# Side-chain replacements in a minibinder against a carboxymuconolactone decarboxylase-like protein

The target was a carboxymuconolactone decarboxylase-like domain-containing protein from Pseudomonadota.

Target sequence: MKQENAGNADHVAAGQRELDTVYHPAHAAWLRQLKSFCPDYFSIIEEFGLGNLWQRPLLSAREKELIVFSTLITQGDAEIQIRQHVHTGLKRGMRVEEMLECVILLAVYIGVPRTLTAIHIIKSELESMQ

Starting binder: SDEDEAIAEAFEDLLDAMDEAIKEFKKAKKEFGLDEEDSDVDKLLARLANAIIDLAEDFRDYFQNILDAGGPSEEQLQFAESFFRQFFFGEPS

Computed backbone of the complex, before any changes:
Amino acid sequence: MKQENAGNADHVAAGQRELDTVYHPAHAAWLRQLKSFCPDYFSIIEEFGLGNLWQRPLLSAREKELIVFSTLITQGDAEIQIRQHVHTGLKRGMRVEEMLECVILLAVYIGVPRTLTAIHIIKSELESMQ
Amino acid sequence: SDEDEAIAEAFEDLLDAMDEAIKEFKKAKKEFGLDEEDSDVDKLLARLANAIIDLAEDFRDYFQNILDAGGPSEEQLQFAESFFRQFFFGEPS
Repeated sequence: MKQENAGNADHVAAGQRELDTVYHPAHAAWLRQLKSFCPDYFSIIEEFGLGNLWQRPLLSAREKELIVFSTLITQGDAEIQIRQHVHTGLKRGMRVEEMLECVILLAVYIGVPRTLTAIHIIKSELESMQ
Repeated sequence: SDEDEAIAEAFEDLLDAMDEAIKEFKKAKKEFGLDEEDSDVDKLLARLANAIIDLAEDFRDYFQNILDAGGPSEEQLQFAESFFRQFFFGEPS
């Protein structure tokens, strides 16, 4: 069986495909700027994150998006990443209603300022996509 | 006692701070355009913002009920202070 070395190159190709097909073009361009500036950090995102972790099968892409989206909102300072994941979430099968369910559930755990800000970011990004 | 009065006064100050925070949440909701219902999505977002602010008001009322019932204990004051910092102010827990 010739599956023993499906490592780095396959993960890079999968990560490139994710950036090309799942991300809004402006968000993908922003991430690709990191390649010149900090190629090791970009490789963590593209190869390990998008090409490896996001390809693991036990959780669906939508289930992973629910986890990541909620985590980004919890941080309180991840507006760029929240905006990116409004788009990728929709591409990966998350619905706007599910984004809102994440926000309301988080309110009792992380409080009003972060969740109200998340609603604002979601609204702003959805409007920019029209 | 003087200790009981100081605890109650600190608790009342905390309720006032919650009231001010809720005013700021309503102001932020308006500034974020979350009063606008131009589309079905806008309506859902507005209702969610209202639900979160209503939750804050419900917690504020919960603490008011503690005061009305003859509290707070020192433990209740410590809980309310921690809850305020996390829920109303957004500090990491």

All structures and binding outcomes here were computed, and none was measured.

## Candidate 1: F89L

F89, in the binder's third helix, only grazed target P113. Predicted affinity rose with leucine, and this candidate became the reference, the design on which further replacements were made. L89 was just as marginal against P113, so the contacts did not explain the gain.

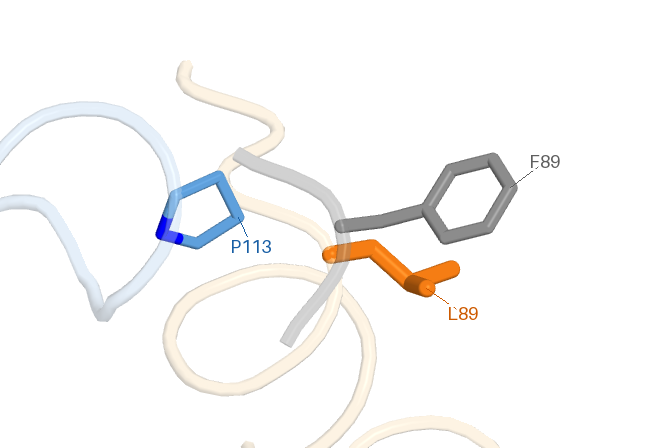
F89L beside target P113, with the old side chain in gray, the new one in orange and target residues in blue. Throughout, dashed lines are the polar contacts of just the one model drawn; the discussion ignores those that don't recur across predictions.

## Candidate 2: F32T

In the binder's first helix, F32 lay against target L116 and H120. Threonine lowered predicted affinity and was not kept. T32 still met H120 and added a backbone hydrogen bond to it, but lost L116, suggesting that a short polar side chain covered this hydrophobic spot poorly.

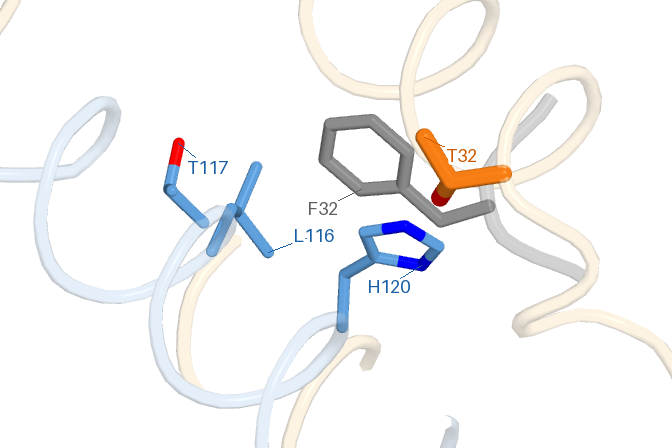
F32T with target L116, T117 and H120.

## Candidate 3: F32Y and A56I

Binder F32, on target L116 and H120, gained a hydroxyl, while A56, in the second helix and scarcely reaching target V112, became isoleucine. Predicted affinity fell sharply, and both were dropped. The binder could not be placed reliably, so neither a buried hydroxyl nor crowding by isoleucine could be singled out as the cause.

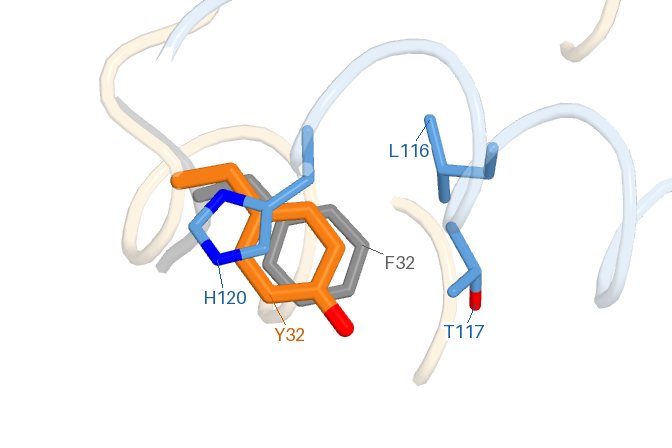
F32Y near target L116, T117 and H120.

## Candidate 4: D42E and L45A

Both replacements were in the binder's second helix. D42 formed a salt bridge with target K123 near the like-charged E127, and L45 touched target L100, I119 and K123. The pair raised predicted affinity and entered the reference.

E42 touched K123 without the salt bridge and remained near E127, while A45 retained only K123. Elsewhere, binder F32 reached target T117, binder V41 met target L126, and the backbone of binder G33 hydrogen-bonded to target K123. Removing bulk may have let the binder settle differently, though neither replacement was tested alone.

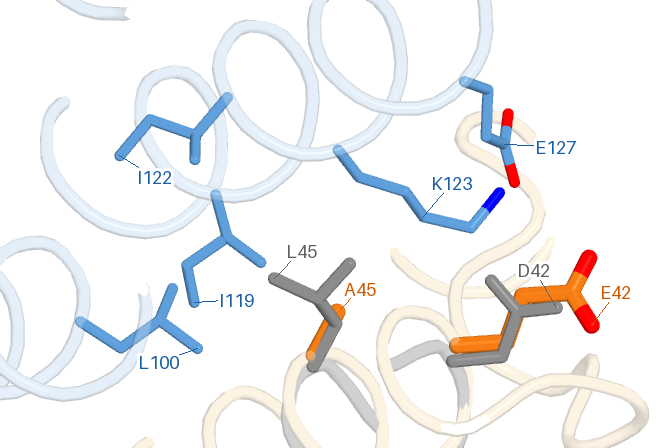
L45A and D42E among target L100, I119, I122, K123 and E127.

## Candidate 5: L48A

Further along the second helix, binder L48 contacted target L100, V103, I104 and I119. Alanine brought a large rise in predicted affinity and was carried forward.

A48 kept all those partners except V103. Binder L44, A51 and I52 also gained contacts with target V96, I104 and T115, respectively. Leucine had probably propped the helix away from an already bulky hydrophobic surface, whereas a methyl group let its neighbors approach.

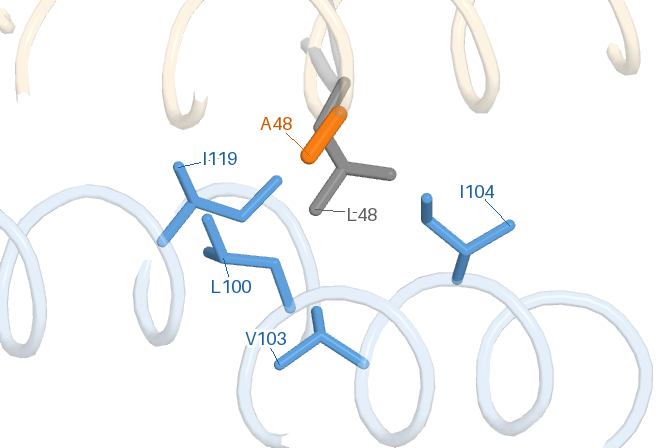
L48A facing target L100, V103, I104 and I119.

## Candidate 6: F87Y

F87, in the binder's third helix, rested on target A107, V108 and V112, with a backbone-to-backbone hydrogen bond to V112. Predicted affinity held about steady with tyrosine, so the reference stood. Y87 preserved all these interactions, and its hydroxyl apparently added little.

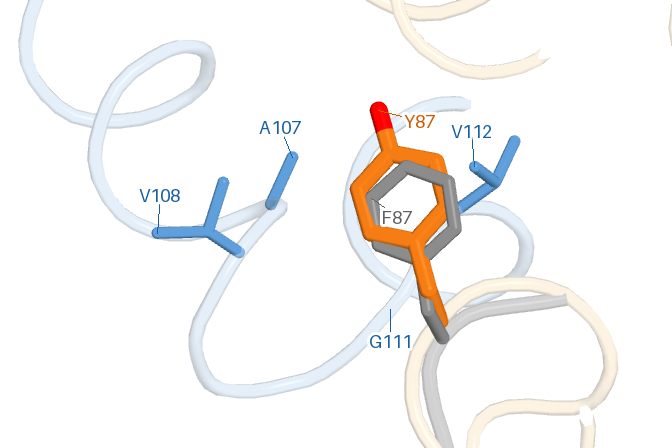
F87Y with target A107, V108, G111 and V112.

## Candidate 7: E42G

Binder E42 sat near target E127, another negative charge. Glycine left predicted affinity essentially unchanged and was not adopted. G42 hardly reached target K123 or E127. Any relief from repulsion may have been offset by glycine's poor helix propensity.

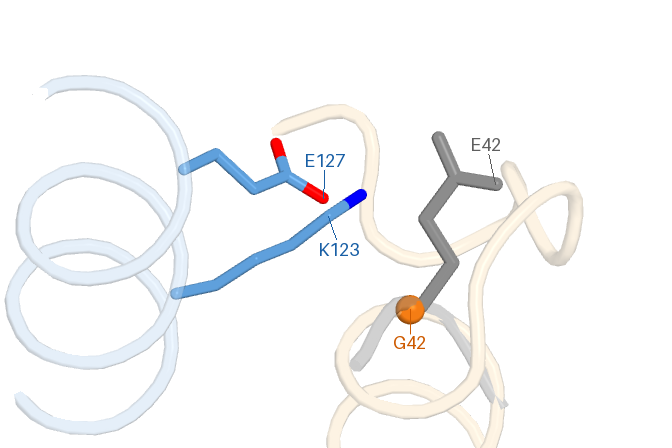
E42G beside target K123 and E127.

## Candidate 8: F25W

F25, in the binder's first helix, leaned on target V112. With tryptophan, predicted affinity fell, and phenylalanine stayed. W25 added target P113 and L116, but binder F32 lost target T117. The larger ring may have gained its contacts by displacing the rest of the helix.

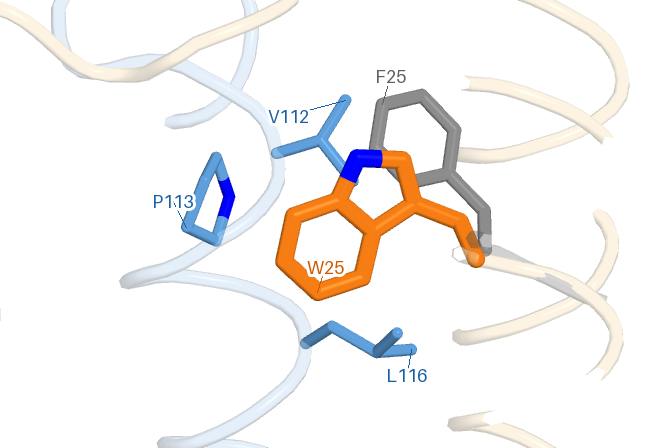
F25W against target V112, P113 and L116.

## Candidate 9: F32Q and A49L

Binder F32 covered target L116, T117 and H120, while A49, in the second helix, just brushed target L116 and I119. Predicted affinity dropped, and the pair was discarded.

Q32 kept H120 and made a backbone hydrogen bond to target K123, and L49 pressed against L116 and I119. However, the binder's loop lost G33's bond to K123 and L34's contact with I119. Polarity at 32, bulk at 49 or both could have been responsible.

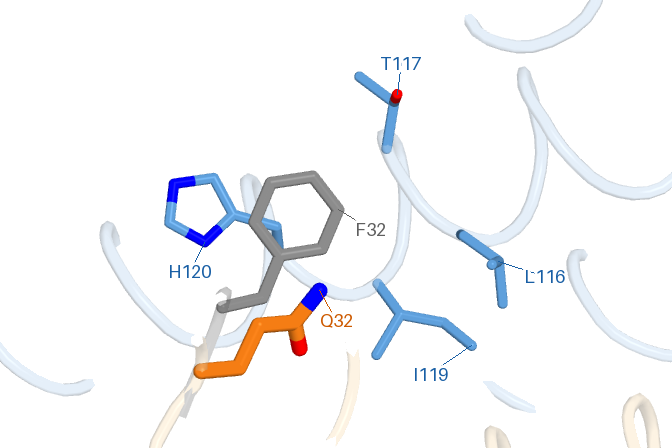
F32Q with target L116, T117, I119 and H120.

## Candidate 10: V41A and E42G

Early in the binder's second helix, V41 touched target K123 and L126, and E42 lay near target E127. Shrinking both made little difference to predicted affinity, and neither was kept. A41 retained only L126, and G42 made minimal contact. New hydrogen bonds, from binder S39 to E127 and from the backbone of binder E36 to K123, may have compensated.

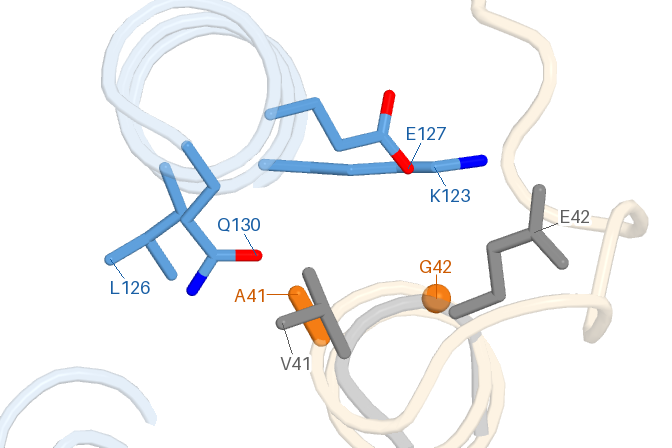
V41A and E42G near target K123, L126, E127 and Q130.

## Candidate 11: F25I

Isoleucine replaced the ring of binder F25, which contacted target V112. Predicted affinity stayed about level, leaving the reference in place. I25 also met V112, suggesting that this contact did not require an aromatic side chain.

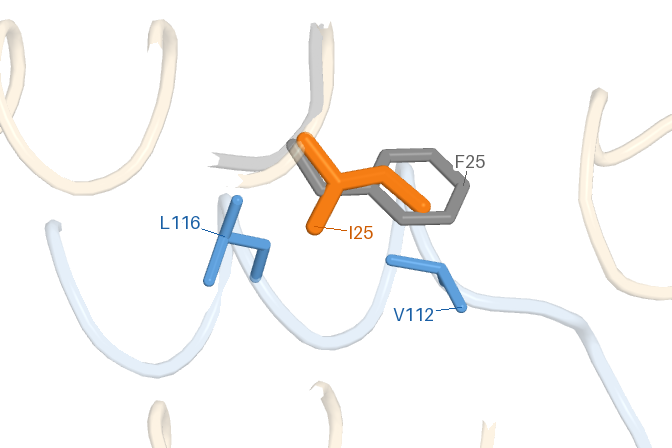
F25I beside target V112 and L116.

## Candidate 12: A51S

A51, in the binder's second helix, sat against target I104. Serine produced no clear change in predicted affinity and was not retained. S51 maintained the contact, probably because it was nearly as small as alanine.

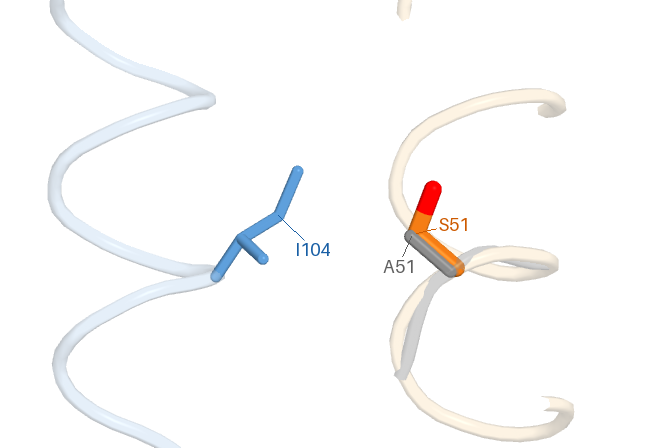
A51S next to target I104.

## Candidate 13: F25M

Binder F25, resting on target V112, was exchanged for flexible methionine. Predicted affinity was much the same, and the reference stood. M25 reached both V112 and target L116, apparently supplying comparable hydrophobic cover without tryptophan's rigid bulk.

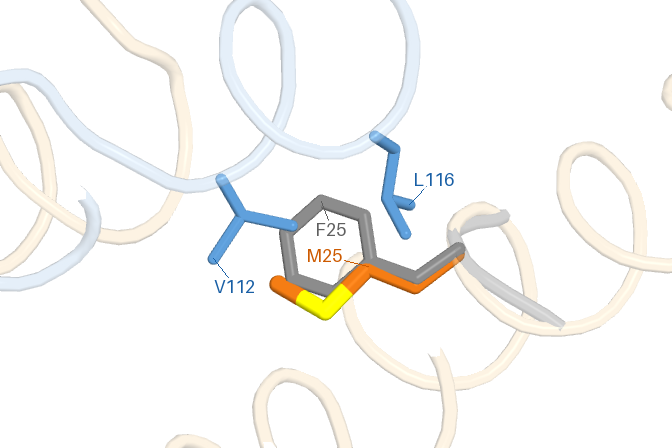
F25M with target V112 and L116.

## Candidate 14: A51L and F59K

In the binder's second helix, A51 touched target I104 and F59 touched target V108. The double replacement had little effect on predicted affinity and was set aside. L51 only skimmed I104, and K59 found no lasting partner. Neither original contact therefore seemed essential.

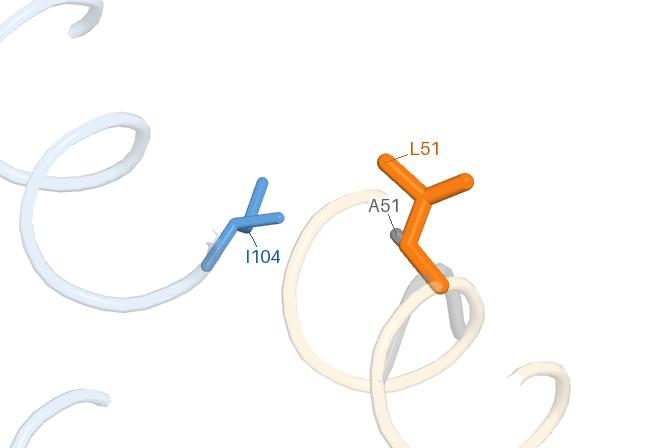
A51L beside target I104.

## Candidate 15: E42W

Binder E42, close to the negative charge of target E127, became tryptophan. Predicted affinity fell, so glutamate remained. W42 lay against target K123 and E127 and hydrogen-bonded to the latter, but binder F32 and L44 lost target T117 and V96, respectively. Accommodating the large ring probably disturbed the wider fit.

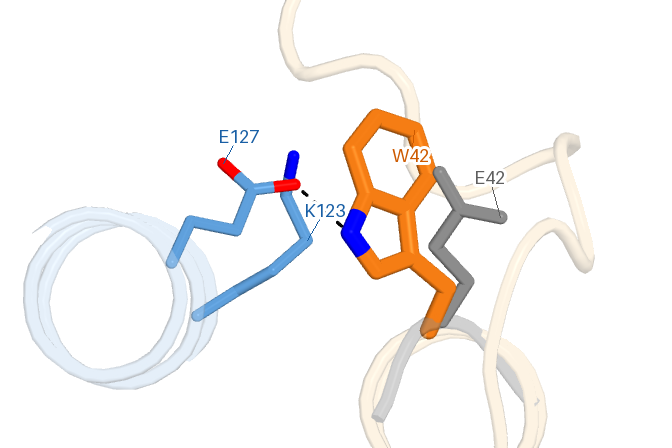
E42W with target K123 and E127.

## Candidate 16: Q86V

From the binder's third helix, Q86 hydrogen-bonded to the backbone of target Y109. Predicted affinity hardly moved with valine, which was not adopted. V86 lost the bond and only brushed target Y109, I110 and G111. The bond probably contributed little, as is common when water can substitute.

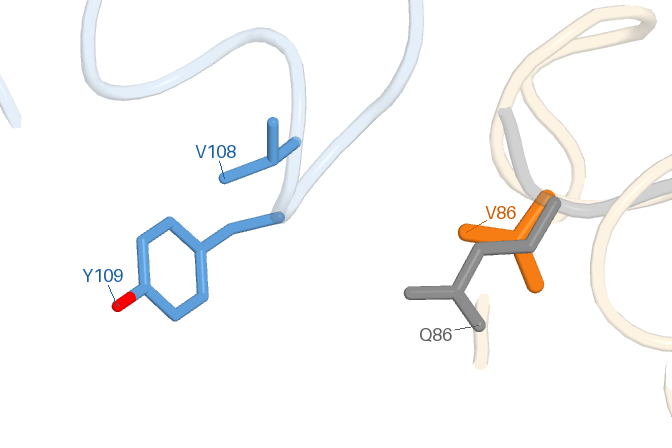
Q86V near target V108 and Y109.

## Candidate 17: F32L and F87A

Two binder rings were removed: F32 from target L116, T117 and H120, and F87 from target A107, V108 and V112. Predicted affinity remained comparable, and the reference was retained.

L32 kept L116 and H120, adding a backbone hydrogen bond to H120. A87 kept the V108 contact and the backbone bond to V112. Leucine plausibly supplied the hydrophobic cover that threonine and glutamine had lacked, although the two replacements could have had offsetting effects.

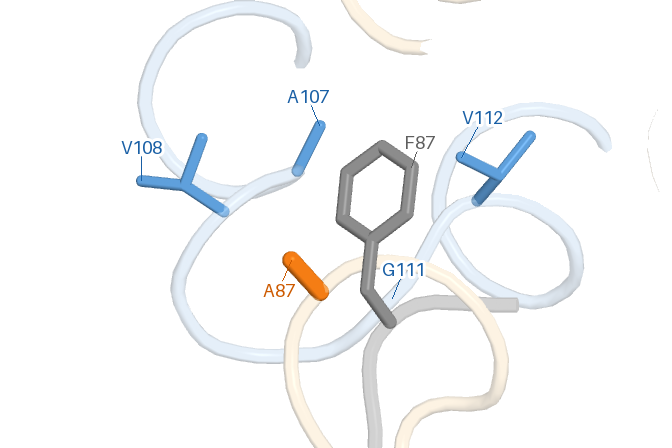
F87A with target A107, V108, G111 and V112.

## Candidate 18: I52V

I52, in the binder's second helix, nestled among target I104, A107, V112 and T115. Valine gave about the same predicted affinity and was not carried forward. V52 lost only T115, so the remaining hydrophobic contacts appeared sufficient.

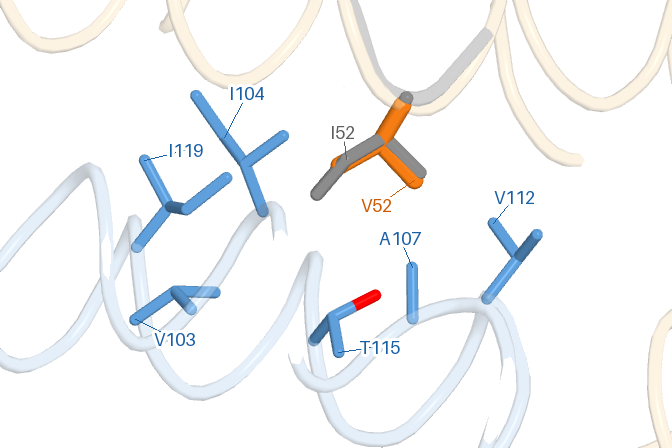
I52V among target V103, I104, A107, V112, T115 and I119.

## Candidate 19: L89P

Binder L89, at the end of the third helix, made only glancing contact with target P113. Proline lowered predicted affinity and was rejected. P89 was similarly peripheral, but neighboring binder G90 lost its backbone hydrogen bond to target R114. Proline's constrained ring may have redirected the chain.

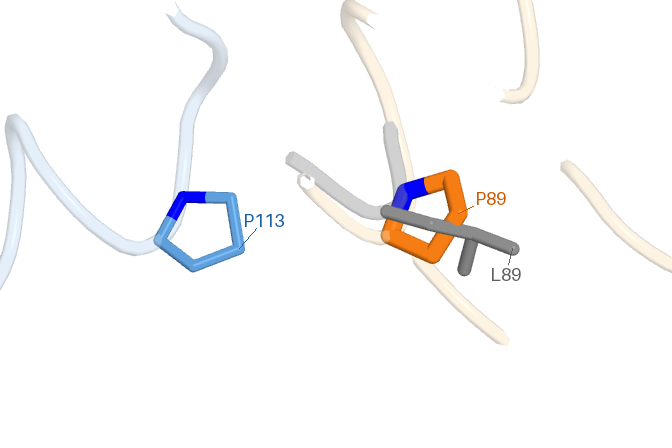
L89P beside target P113.

## The final design and what the predictions favored

Candidate 5, carrying D42E, L45A, L48A and F89L, ranked best, with predicted affinity far above that of the starting binder.

Final sequence: SDEDEAIAEAFEDLLDAMDEAIKEFKKAKKEFGLDEEDSDVEKLAARAANAIIDLAEDFRDYFQNILDAGGPSEEQLQFAESFFRQFFLGEPS

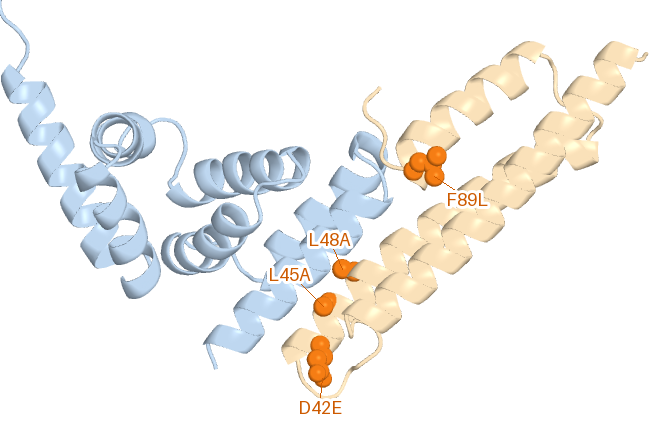
The final complex, with the target in pale blue, the binder in pale orange and the replaced side chains as orange spheres.

Above all, the predictions favored small side chains where the binder's second helix crossed target L100, I104 and I119. Alanine at 48 gave the clearest gain, and alanine at 45 was favored together with glutamate at 42.

Hydrophobic binder residues carried the surrounding interface: phenylalanine, isoleucine or methionine at 25, a nonpolar side chain long enough to reach target L116 at 32, and isoleucine or valine at 52. Position 87 accepted either aromatic residue tested, or alanine alongside F32L, and leucine was preferred at 89. Backbone hydrogen bonds from binder G33, F87 and G90 to target K123, V112 and R114 rounded out the modelled fit.

The predictions disfavored tryptophan at binder positions 25 and 42, threonine at 32, proline at 89, and the pairs F32Y/A56I and F32Q/A49L. They generally rewarded a close fit along the helices over extra contacts from a single large side chain.